The starting design was a 123-residue nanobody, set against a LuxR-family regulatory protein from the Terrabacteria group, possibly just one domain of it.

Target sequence: MTRTGADIRALPPGADASLDRLSPREREVAALVTLGLSDREISDRLVISRRTAESHVAHILAKLGFTSRVQVAAHMTRCLEGLPKR

Starting nanobody sequence: QVQLQESGGGLVQPGGSLRLSCAASGDIISLGTVGWYRQAPGHQRELVAVKLNSGRSAYTESVKGRFTISRDNARKMVYLQMNSLKPEDTAVYYCNAQAEIRRGSRSYWYYYWGQGTQVTVSS

Backbone model:
């Protein structure tokens, strides 16, 4: 079911497909957006400029095909697909 | 293959404490961002806590001052210390981690989830 092998686009077993396109920094920023932090709060937490935080948020939106921060938060919570059902 | 396994859940009285553990196993070069989510019956899953690559942490408002996320990079363990527990904290808790995995001649970052551990705070 899950593909394996040398193809870098194929997910390793158990990996979450929905987040494989975000860089490590983008995933940090997406988590902070999900917690409701503003661009300024993100910039303080990551020790970067507000302009850089804004740029990360904009890049995440573009990468995921979204237009709002609310969509990012919803996407992050839906990335629990594949977890065992209760 | 990579797996995350939570433990430490259980039944506790209001005001009590629990410590959740999450063990990451498999051929993992390093862990990146790690976090804890929870889902209560009838609610959407929510992000509770995240440990950033810098070592800083962030929390959802309802748990600030009560919960502490931590990690042991050498043992590839993630923890959630939960103090002053309330009935509202009752949920299945899931750990989540970004892991660096070798693929061919390079490494790549992937995101993994645990199976969940039940925390029940009796009212």
């Amino acid at each position: 079911m899950t593909r394996t092998g040398a193809d870098i686009r194929a997910l390793p077993p158990g990996a979450d497909a929905s987040l494989d396109r975000l860089s490590p920094r983008e995933r940090e920023v997406a988590a902070l957006v999900t917690l409701g932090l503003s661009d300024r709060e993100i910039s303080d937490r990551l020790v970067i400029s507000r302009r850089t935080a804004e740029s990360h948020v904009a890049h995440i939106l573009a990468k995921l095909g979204f237009t709002s921060r609310v969509q990012v938060a919803a996407h992050m919570t839906r990335c629990l697909e594949g977890l065992p059902k209760r | 293959q990579v797996q995350l396994q939570e433990s430490g859940g259980g039944l506790v009285q209001p005001g009590g404490s629990l410590r959740l553990s999450c063990a990451a196993s498999g051929d993992i070069i390093s862990l990146g961002t790690v976090g804890w989510y929870r889902q209560a019956p009838g609610h959407q899953r929510e992000l509770v806590a995240v440990k950033l690559n810098s070592g800083r942490s962030a929390y959802t408002e309802s748990v600030k001052g009560r919960f502490t996320i931590s990690r042991d990079n050498a043992r590839k363990m993630v923890y959630l210390q939960m103090n002053s527990l309330k009935p509202e904290d009752t949920a299945v808790y899931y750990c989540n981690a970004q892991a660096e995995i070798r693929r061919g001649s390079r490494s790549y970052w992937y995101y993994y989830w645990g199976q969940g551990t039940q925390v029940t705070v009796s009212s």

Residues are numbered sequentially along each chain, not by an antibody scheme. All structures and binding effects here are model predictions, and experiments might show otherwise.

The nanobody's CDR2 and framework Leu47 lay against a helical stretch of the target from Glu28 to Leu35, with CDR2 also reaching target Arg45. The long CDR3 spread over the target's N-terminal region, from Asp7 to Arg27, while framework Tyr37, Arg45 and Trp113 gathered around target Leu80. This design was the initial reference, and any mutant predicted to improve on the reference replaced it.

The first mutant combined L52K in CDR2 with R103L in CDR3. Leu52 had rested on target Glu28 and Leu32, while Arg103 had touched target Pro12 and hydrogen-bonded to the backbone of Asp7 and Ala10. Predicted affinity was far lower, and no reliable pose emerged. Burying a charge beside Leu32 or losing the arginine's hydrogen bonds could have been responsible, but the pair could not be separated.

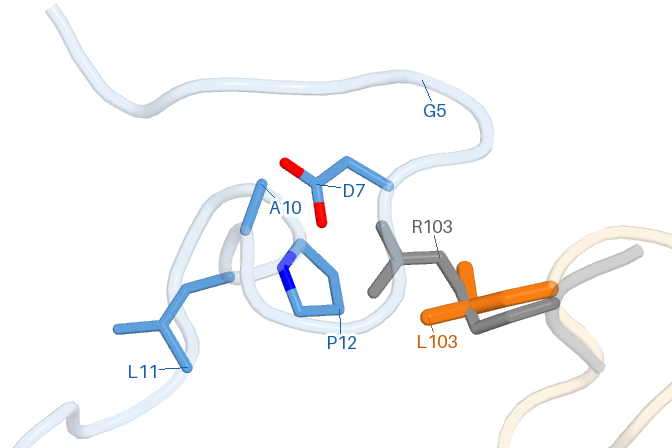
R103L, overlaid on the earlier design's pose, near target Asp7, Ala10 and Pro12, with the old side chain gray, the new one orange and target residues blue. The close-ups each come from a single predicted structure, whose polar contacts are dashed; the description keeps to bonds found in a majority of the models.

Y111F removed the hydroxyl from a CDR3 tyrosine that lay against target Leu19 and Arg27 and made a backbone-to-backbone hydrogen bond with Asp16. This was predicted to diminish binding sharply, and the complex could not be placed with confidence. Phenylalanine keeps both the ring and the backbone, so the contacts did not explain the loss.

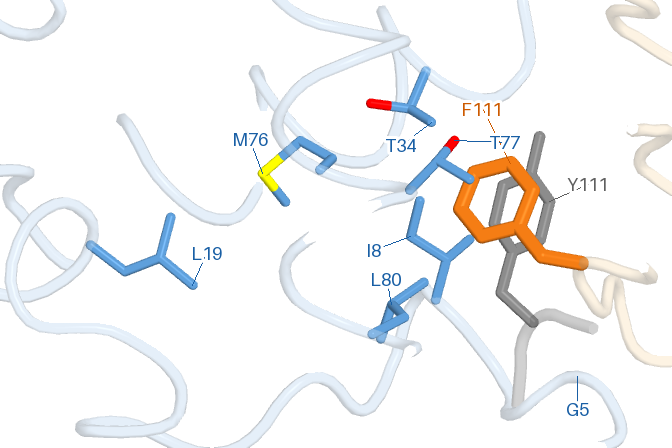
Y111F with target residues including Leu19, Met76 and Leu80.

In CDR1, T33I replaced a threonine that only grazed target Pro24 and Glu28. The mutant came out ahead in the prediction and became the reference. Ile33 lay against target Arg27, Glu28 and Ala31, and the pose shifted. Binder Ser54 gained a backbone hydrogen bond to target Glu28, Arg56 bonded to the backbone of target Arg45, and Gln98 moved from target Arg27 to Leu19, although Leu47 and Asn53 lost some packing. A nonpolar side chain probably suited Ala31 and the hydrocarbon stems of its charged neighbors better than a hydroxyl did.

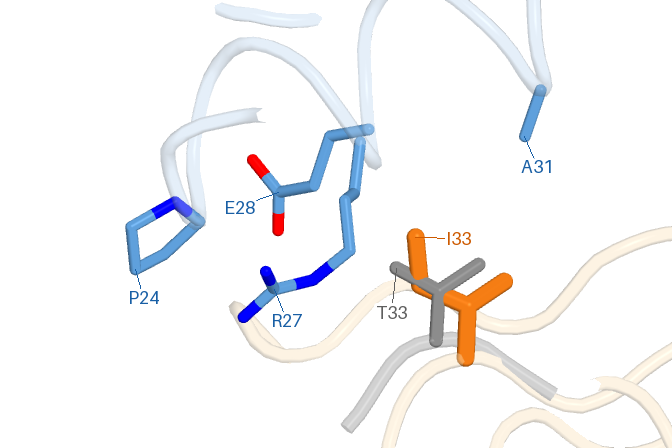
T33I beside target Pro24, Arg27, Glu28 and Ala31.

The next mutant paired V50F with Y108F. Val50 in CDR2 had made only light contact with target Ala31, Leu32 and Leu35, and Tyr108 in CDR3 had leaned on target Asp20. It came out far behind in the prediction, without a dependable pose. A ring at position 50 may have crowded the helix, though loss of the hydroxyl near Asp20 could also have mattered.

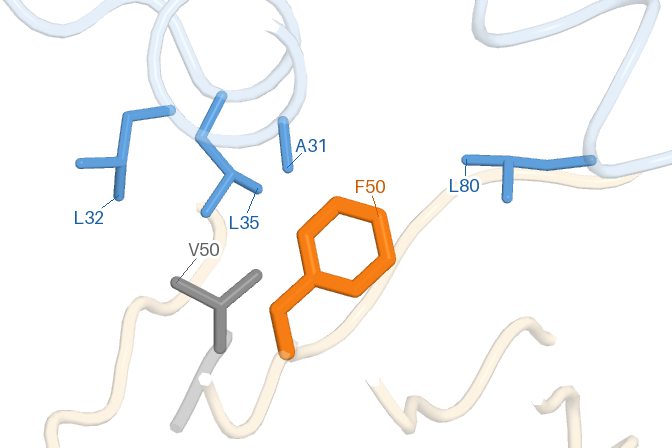
V50F with target Ala31, Leu32, Leu35 and Leu80.

Y111F was then made in the Ile33 reference, where the tyrosine sat against target Leu19, Met76 and Cys79. Predicted affinity was again much lower, and no pose could be trusted. These nonpolar neighbors might have been expected to welcome phenylalanine, so the result suggested a role for the hydroxyl that packing alone did not reveal.

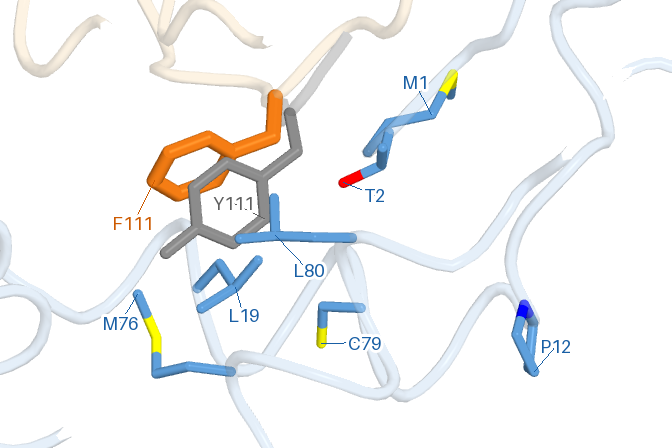
Y111F among target residues including Leu19, Met76 and Cys79.

Y111W put a larger ring system into the same site by target Leu19, Met76 and Cys79. It was predicted to diminish binding greatly. Trp111 kept Leu19 and Met76 and made a backbone hydrogen bond with target Asp16, but no longer reached Cys79. Binder Ile33 also left target Ala31, and Arg106 lost its salt bridge to target Asp20. The site seemed to need the particular shape and polar tip of tyrosine.

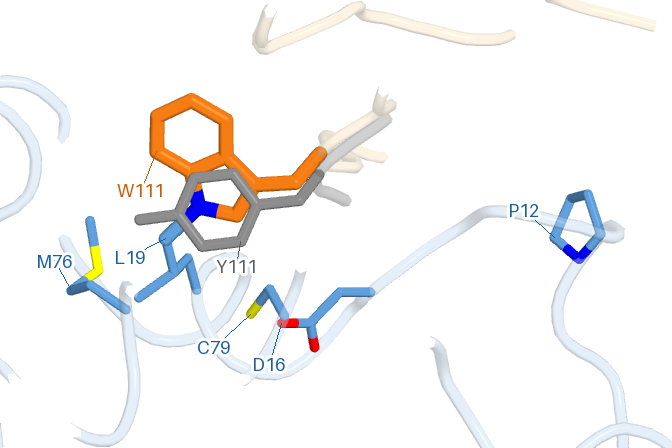
Y111W with target Asp16, Leu19, Met76 and Cys79.

W109S cut back a CDR3 tryptophan that covered target Leu19 and Arg27. Predicted affinity was about the same, and the reference was retained. Ser109 merely brushed Arg27, and the nanobody settled differently. Binder Gln1, Leu47 and Ile101 found target Pro13, Ala31 and Pro12, respectively, while Ile33, Ser54 and Gln98 each gave up an interaction. The gains may have offset the losses.

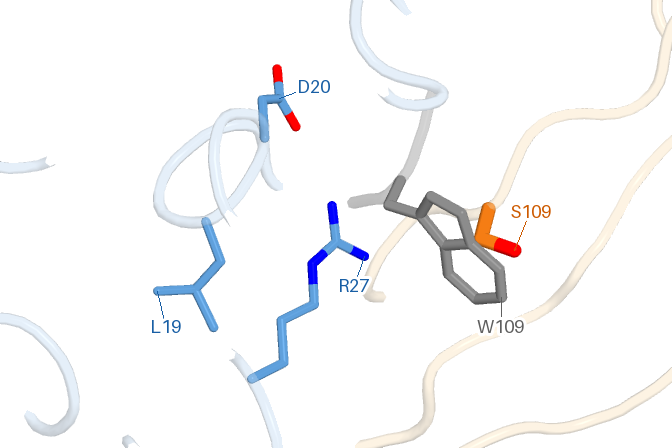
W109S near target Leu19, Asp20 and Arg27.

Y112E introduced an acid where a CDR3 tyrosine had touched target Pro12. The mutant came out roughly level in the prediction and was not kept. Glu112 had no lasting contact with the target, and binder Arg106 and Tyr108 both let go of target Asp20. These contacts apparently contributed little in this setting.

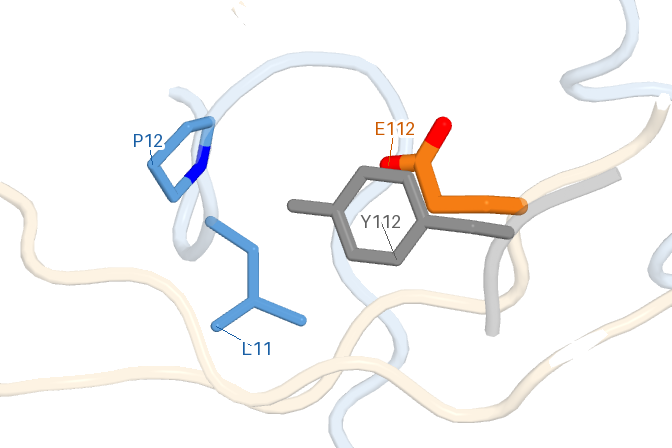
Y112E near target Leu11 and Pro12.

R103G removed a side chain that, in this reference, only skimmed target Asp7. Predicted binding was essentially unchanged, so the arginine stayed. Gly103 made no persistent contact, while binder Val50 settled onto target Leu35. Position 103 appeared to bear little load, which cast some suspicion on L52K in the first mutant, although the pose had since moved.

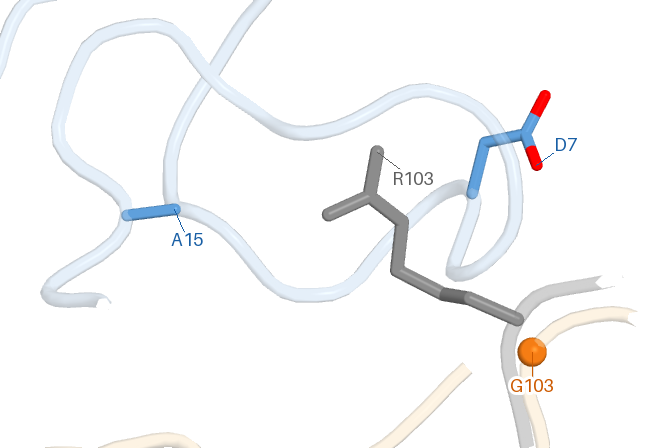
R103G with target Asp7 and Ala15.

V50I added a single carbon to the valine lying loosely by target Ala31, Leu32 and Leu35. Predicted affinity was far lower, with no credible pose. Together with the mutant carrying V50F, this suggested that there was little spare room against the helix. A light contact need not mean a cavity waiting to be filled.

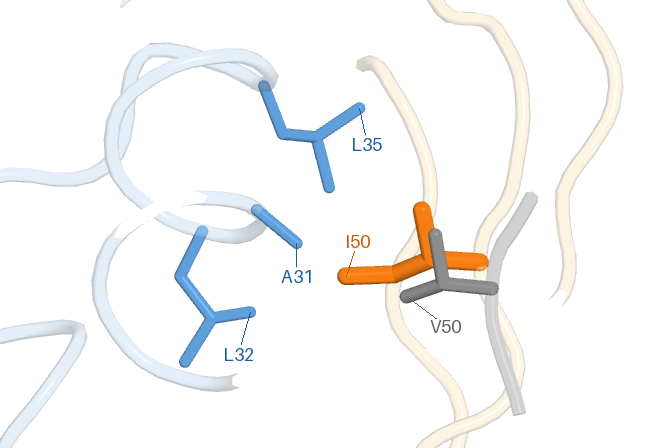
V50I facing target Ala31, Leu32 and Leu35.

S54L and Y59F were made together in CDR2. Ser54 had formed a backbone hydrogen bond to target Glu28, and Tyr59 had been at the edge of target Leu35. This mutant came out behind in the prediction. Leu54 had no stable contact, Phe59 remained marginal, and binder Ile33 lost target Ala31, while Gln98, Tyr110 and Tyr111 gained interactions. Disturbing the loop over Glu28 was a plausible cause, but neither change was tested alone.

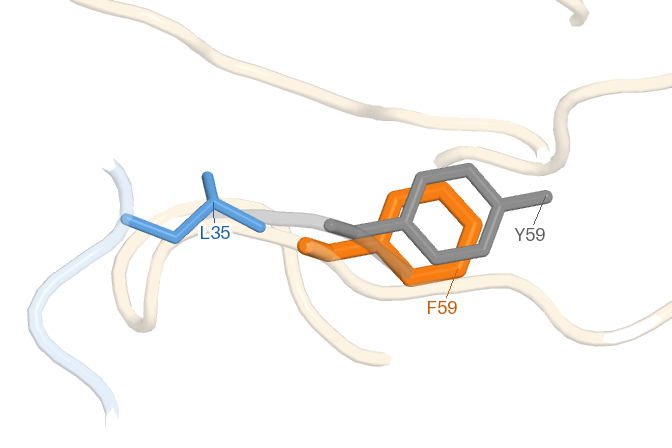
Y59F beside target Leu35.

L52E placed a carboxylate where leucine had rested on target Glu28 and Leu32. The change was predicted to diminish binding severely, and it yielded no reliable pose. Glutamate would cover Leu32 poorly and could repel Glu28. Since the mutant carrying lysine here had also fared badly, the simplest inference was that the position needed a nonpolar residue.

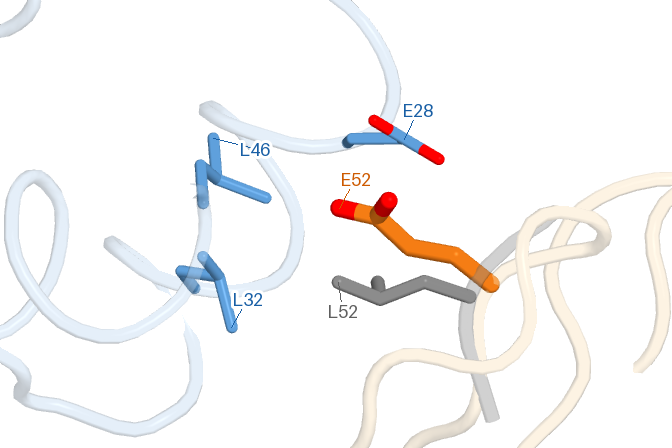
L52E, overlaid on the earlier design's pose, with target Glu28, Leu32 and Leu46.

I33V shortened the isoleucine that lay against target Arg27, Glu28 and Ala31. It was predicted to boost binding, and this mutant became the reference. Val33 itself packed only against Glu28, but binder Val50 now met target Leu35 and Gln98 regained target Arg27. Valine is about the size of the original threonine and nonpolar like isoleucine, so it may have kept the favorable chemistry while letting its neighbors approach more closely.

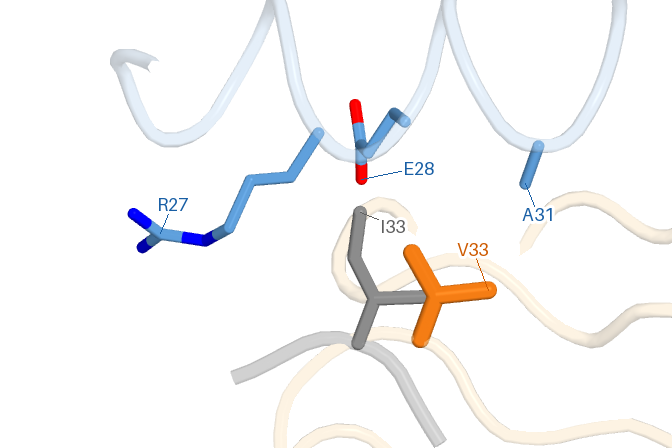
I33V beside target Arg27, Glu28 and Ala31.

R103Q took the charge from an arginine that now rested on target Pro12. Predicted affinity hardly moved, and the reference stood. Gln103 made only glancing contact with target Leu11. As with glycine, the result suggested that this part of CDR3 was peripheral.

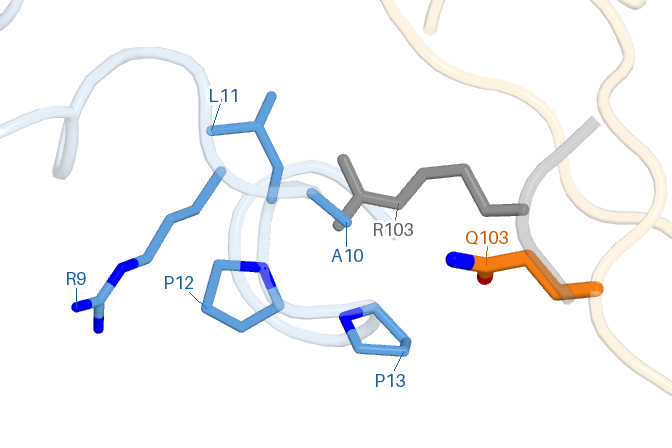
R103Q along the target segment from Arg9 to Pro13.

Y111F was next made in the Val33 reference, with the tyrosine still against target Leu19, Met76 and Cys79. The mutant came out far behind in the prediction. In a shifted pose, Phe111 touched Leu19 and Arg27 and made a backbone hydrogen bond to target Asp20, leaving Met76 and Cys79. Binder Val50, Ser54 and Tyr108 lost their holds on target Leu35, Glu28 and Asp20, respectively. The tyrosine may therefore have helped to seat the whole nanobody.

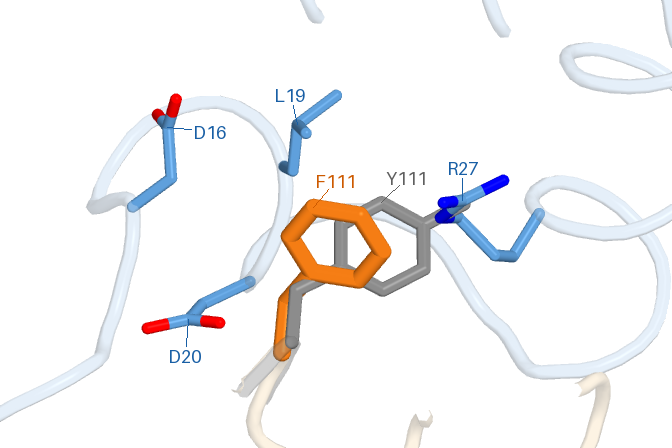
Y111F, with the earlier binder overlaid on the new pose, near target Asp16, Leu19, Asp20 and Arg27.

Another mutant joined Q98E to Y111F. Gln98 in CDR3 had touched target Leu19 and Arg27 and hydrogen-bonded to the Arg27 backbone, while Tyr111 occupied its site by Leu19, Met76 and Cys79. Predicted affinity was much lower. Glu98 formed a salt bridge with Arg27, and Phe111 kept Leu19 and bonded to the backbone of target Asp16. The pose shifted, adding framework contacts but losing the same Val50, Ser54 and Tyr108 interactions. Y111F alone could account for the drop, and the salt bridge did not rescue it.

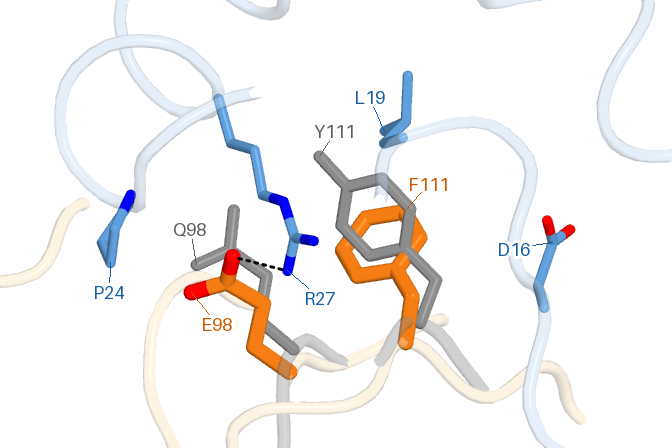
Y111F and Q98E, with the earlier binder overlaid on the new pose, near target Asp16, Leu19, Pro24 and Arg27.

R56T in CDR2 was combined with Y110L in CDR3. Arg56 had lain along target Arg45 and hydrogen-bonded to its backbone, and Tyr110 had touched target Ala15. The mutant came out ahead in the prediction and became the reference. Thr56 kept the packing on Arg45 without the hydrogen bond, while Leu110 met target Leu11 and Glu81. Removing a positive charge beside an arginine may have eased repulsion, and leucine may have fitted better against Leu11, but neither change could be credited separately.

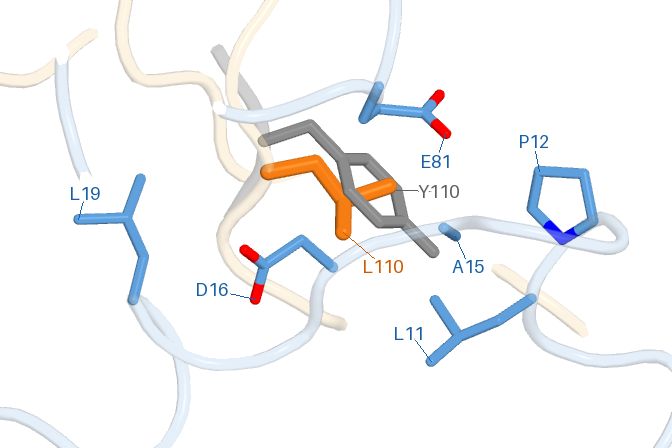
Y110L among target residues including Leu11, Ala15 and Glu81.

V33I and Y112W enlarged two side chains. In this reference Val33 sat on target Glu28 and Ala31, and Tyr112 scarcely reached target Glu81 and Gly82. The pair was predicted to diminish binding. Ile33 took up Arg27 and Glu28, Trp112 only grazed target Pro12, and binder Trp113 gained target Leu80. Binder Gln98 lost both its packing and its hydrogen bond with Arg27. This fitted the idea that isoleucine crowded Gln98, although the tryptophan might have contributed.

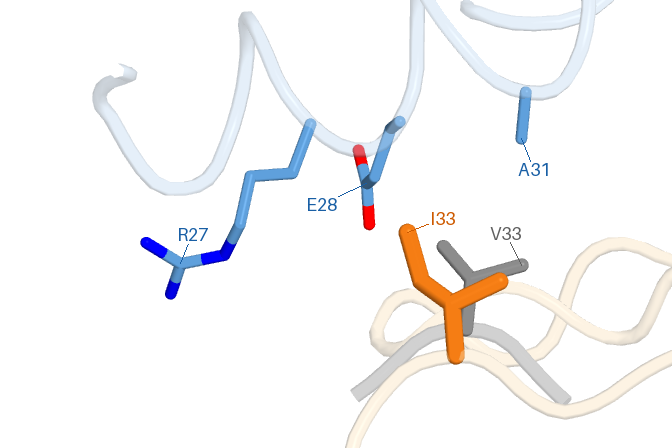
V33I beside target Arg27, Glu28 and Ala31.

Y111F was also made in the reference carrying Thr56 and Leu110, where the tyrosine still met target Leu19, Met76 and Cys79. Predicted affinity was far lower, and the pose was left uncertain. The preference for the hydroxyl had held in every background, though the contacts showed no hydrogen-bond partner to explain it.

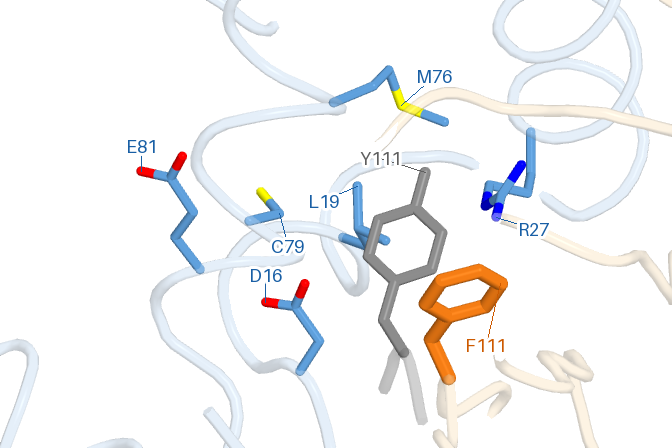
Y111F with target residues including Leu19, Met76, Cys79 and Glu81.

The best design overall carried T33V, reached by way of isoleucine, together with R56T and Y110L. It came out far ahead of the starting design in the prediction, and its interface was modelled with moderate confidence.

Final nanobody sequence: QVQLQESGGGLVQPGGSLRLSCAASGDIISLGVVGWYRQAPGHQRELVAVKLNSGTSAYTESVKGRFTISRDNARKMVYLQMNSLKPEDTAVYYCNAQAEIRRGSRSYWLYYWGQGTQVTVSS

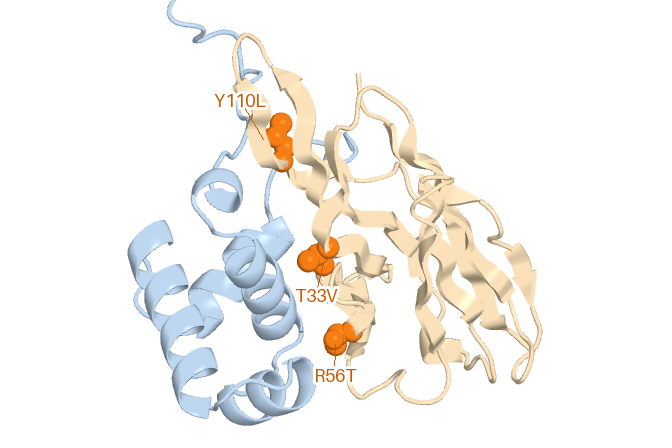
The final complex, with the target pale blue, the nanobody pale orange and the side chains that differ from the start shown as orange spheres.

For this target, the predictions favored compact nonpolar side chains along the helix from Glu28 to Leu35: binder Val33 on Glu28 and Ala31, Val50 on Leu35, and Leu52 on Glu28 and Leu32. Backbone hydrogen bonds from binder Asn53 and Ser54 to target Glu28, and from Ser57 to target Arg45, accompanied this packing. In CDR3, the clearest preference was for tyrosine at 111, against target Leu19, Met76 and Cys79, with Gln98 left room to reach target Arg27. Thr56 beside target Arg45 and Leu110 beside target Leu11 were favored as a pair. Framework Tyr37, Arg45, Leu47 and Trp113 completed the modelled interface but were never varied.

The predictions argued against phenylalanine or tryptophan at 111, extra bulk at 50, charge at 52 and, less strongly, going beyond valine in size at 33. They tolerated glycine or glutamine at 103, serine at 109 and glutamate at 112, making these the likeliest places to vary the nanobody at little predicted cost.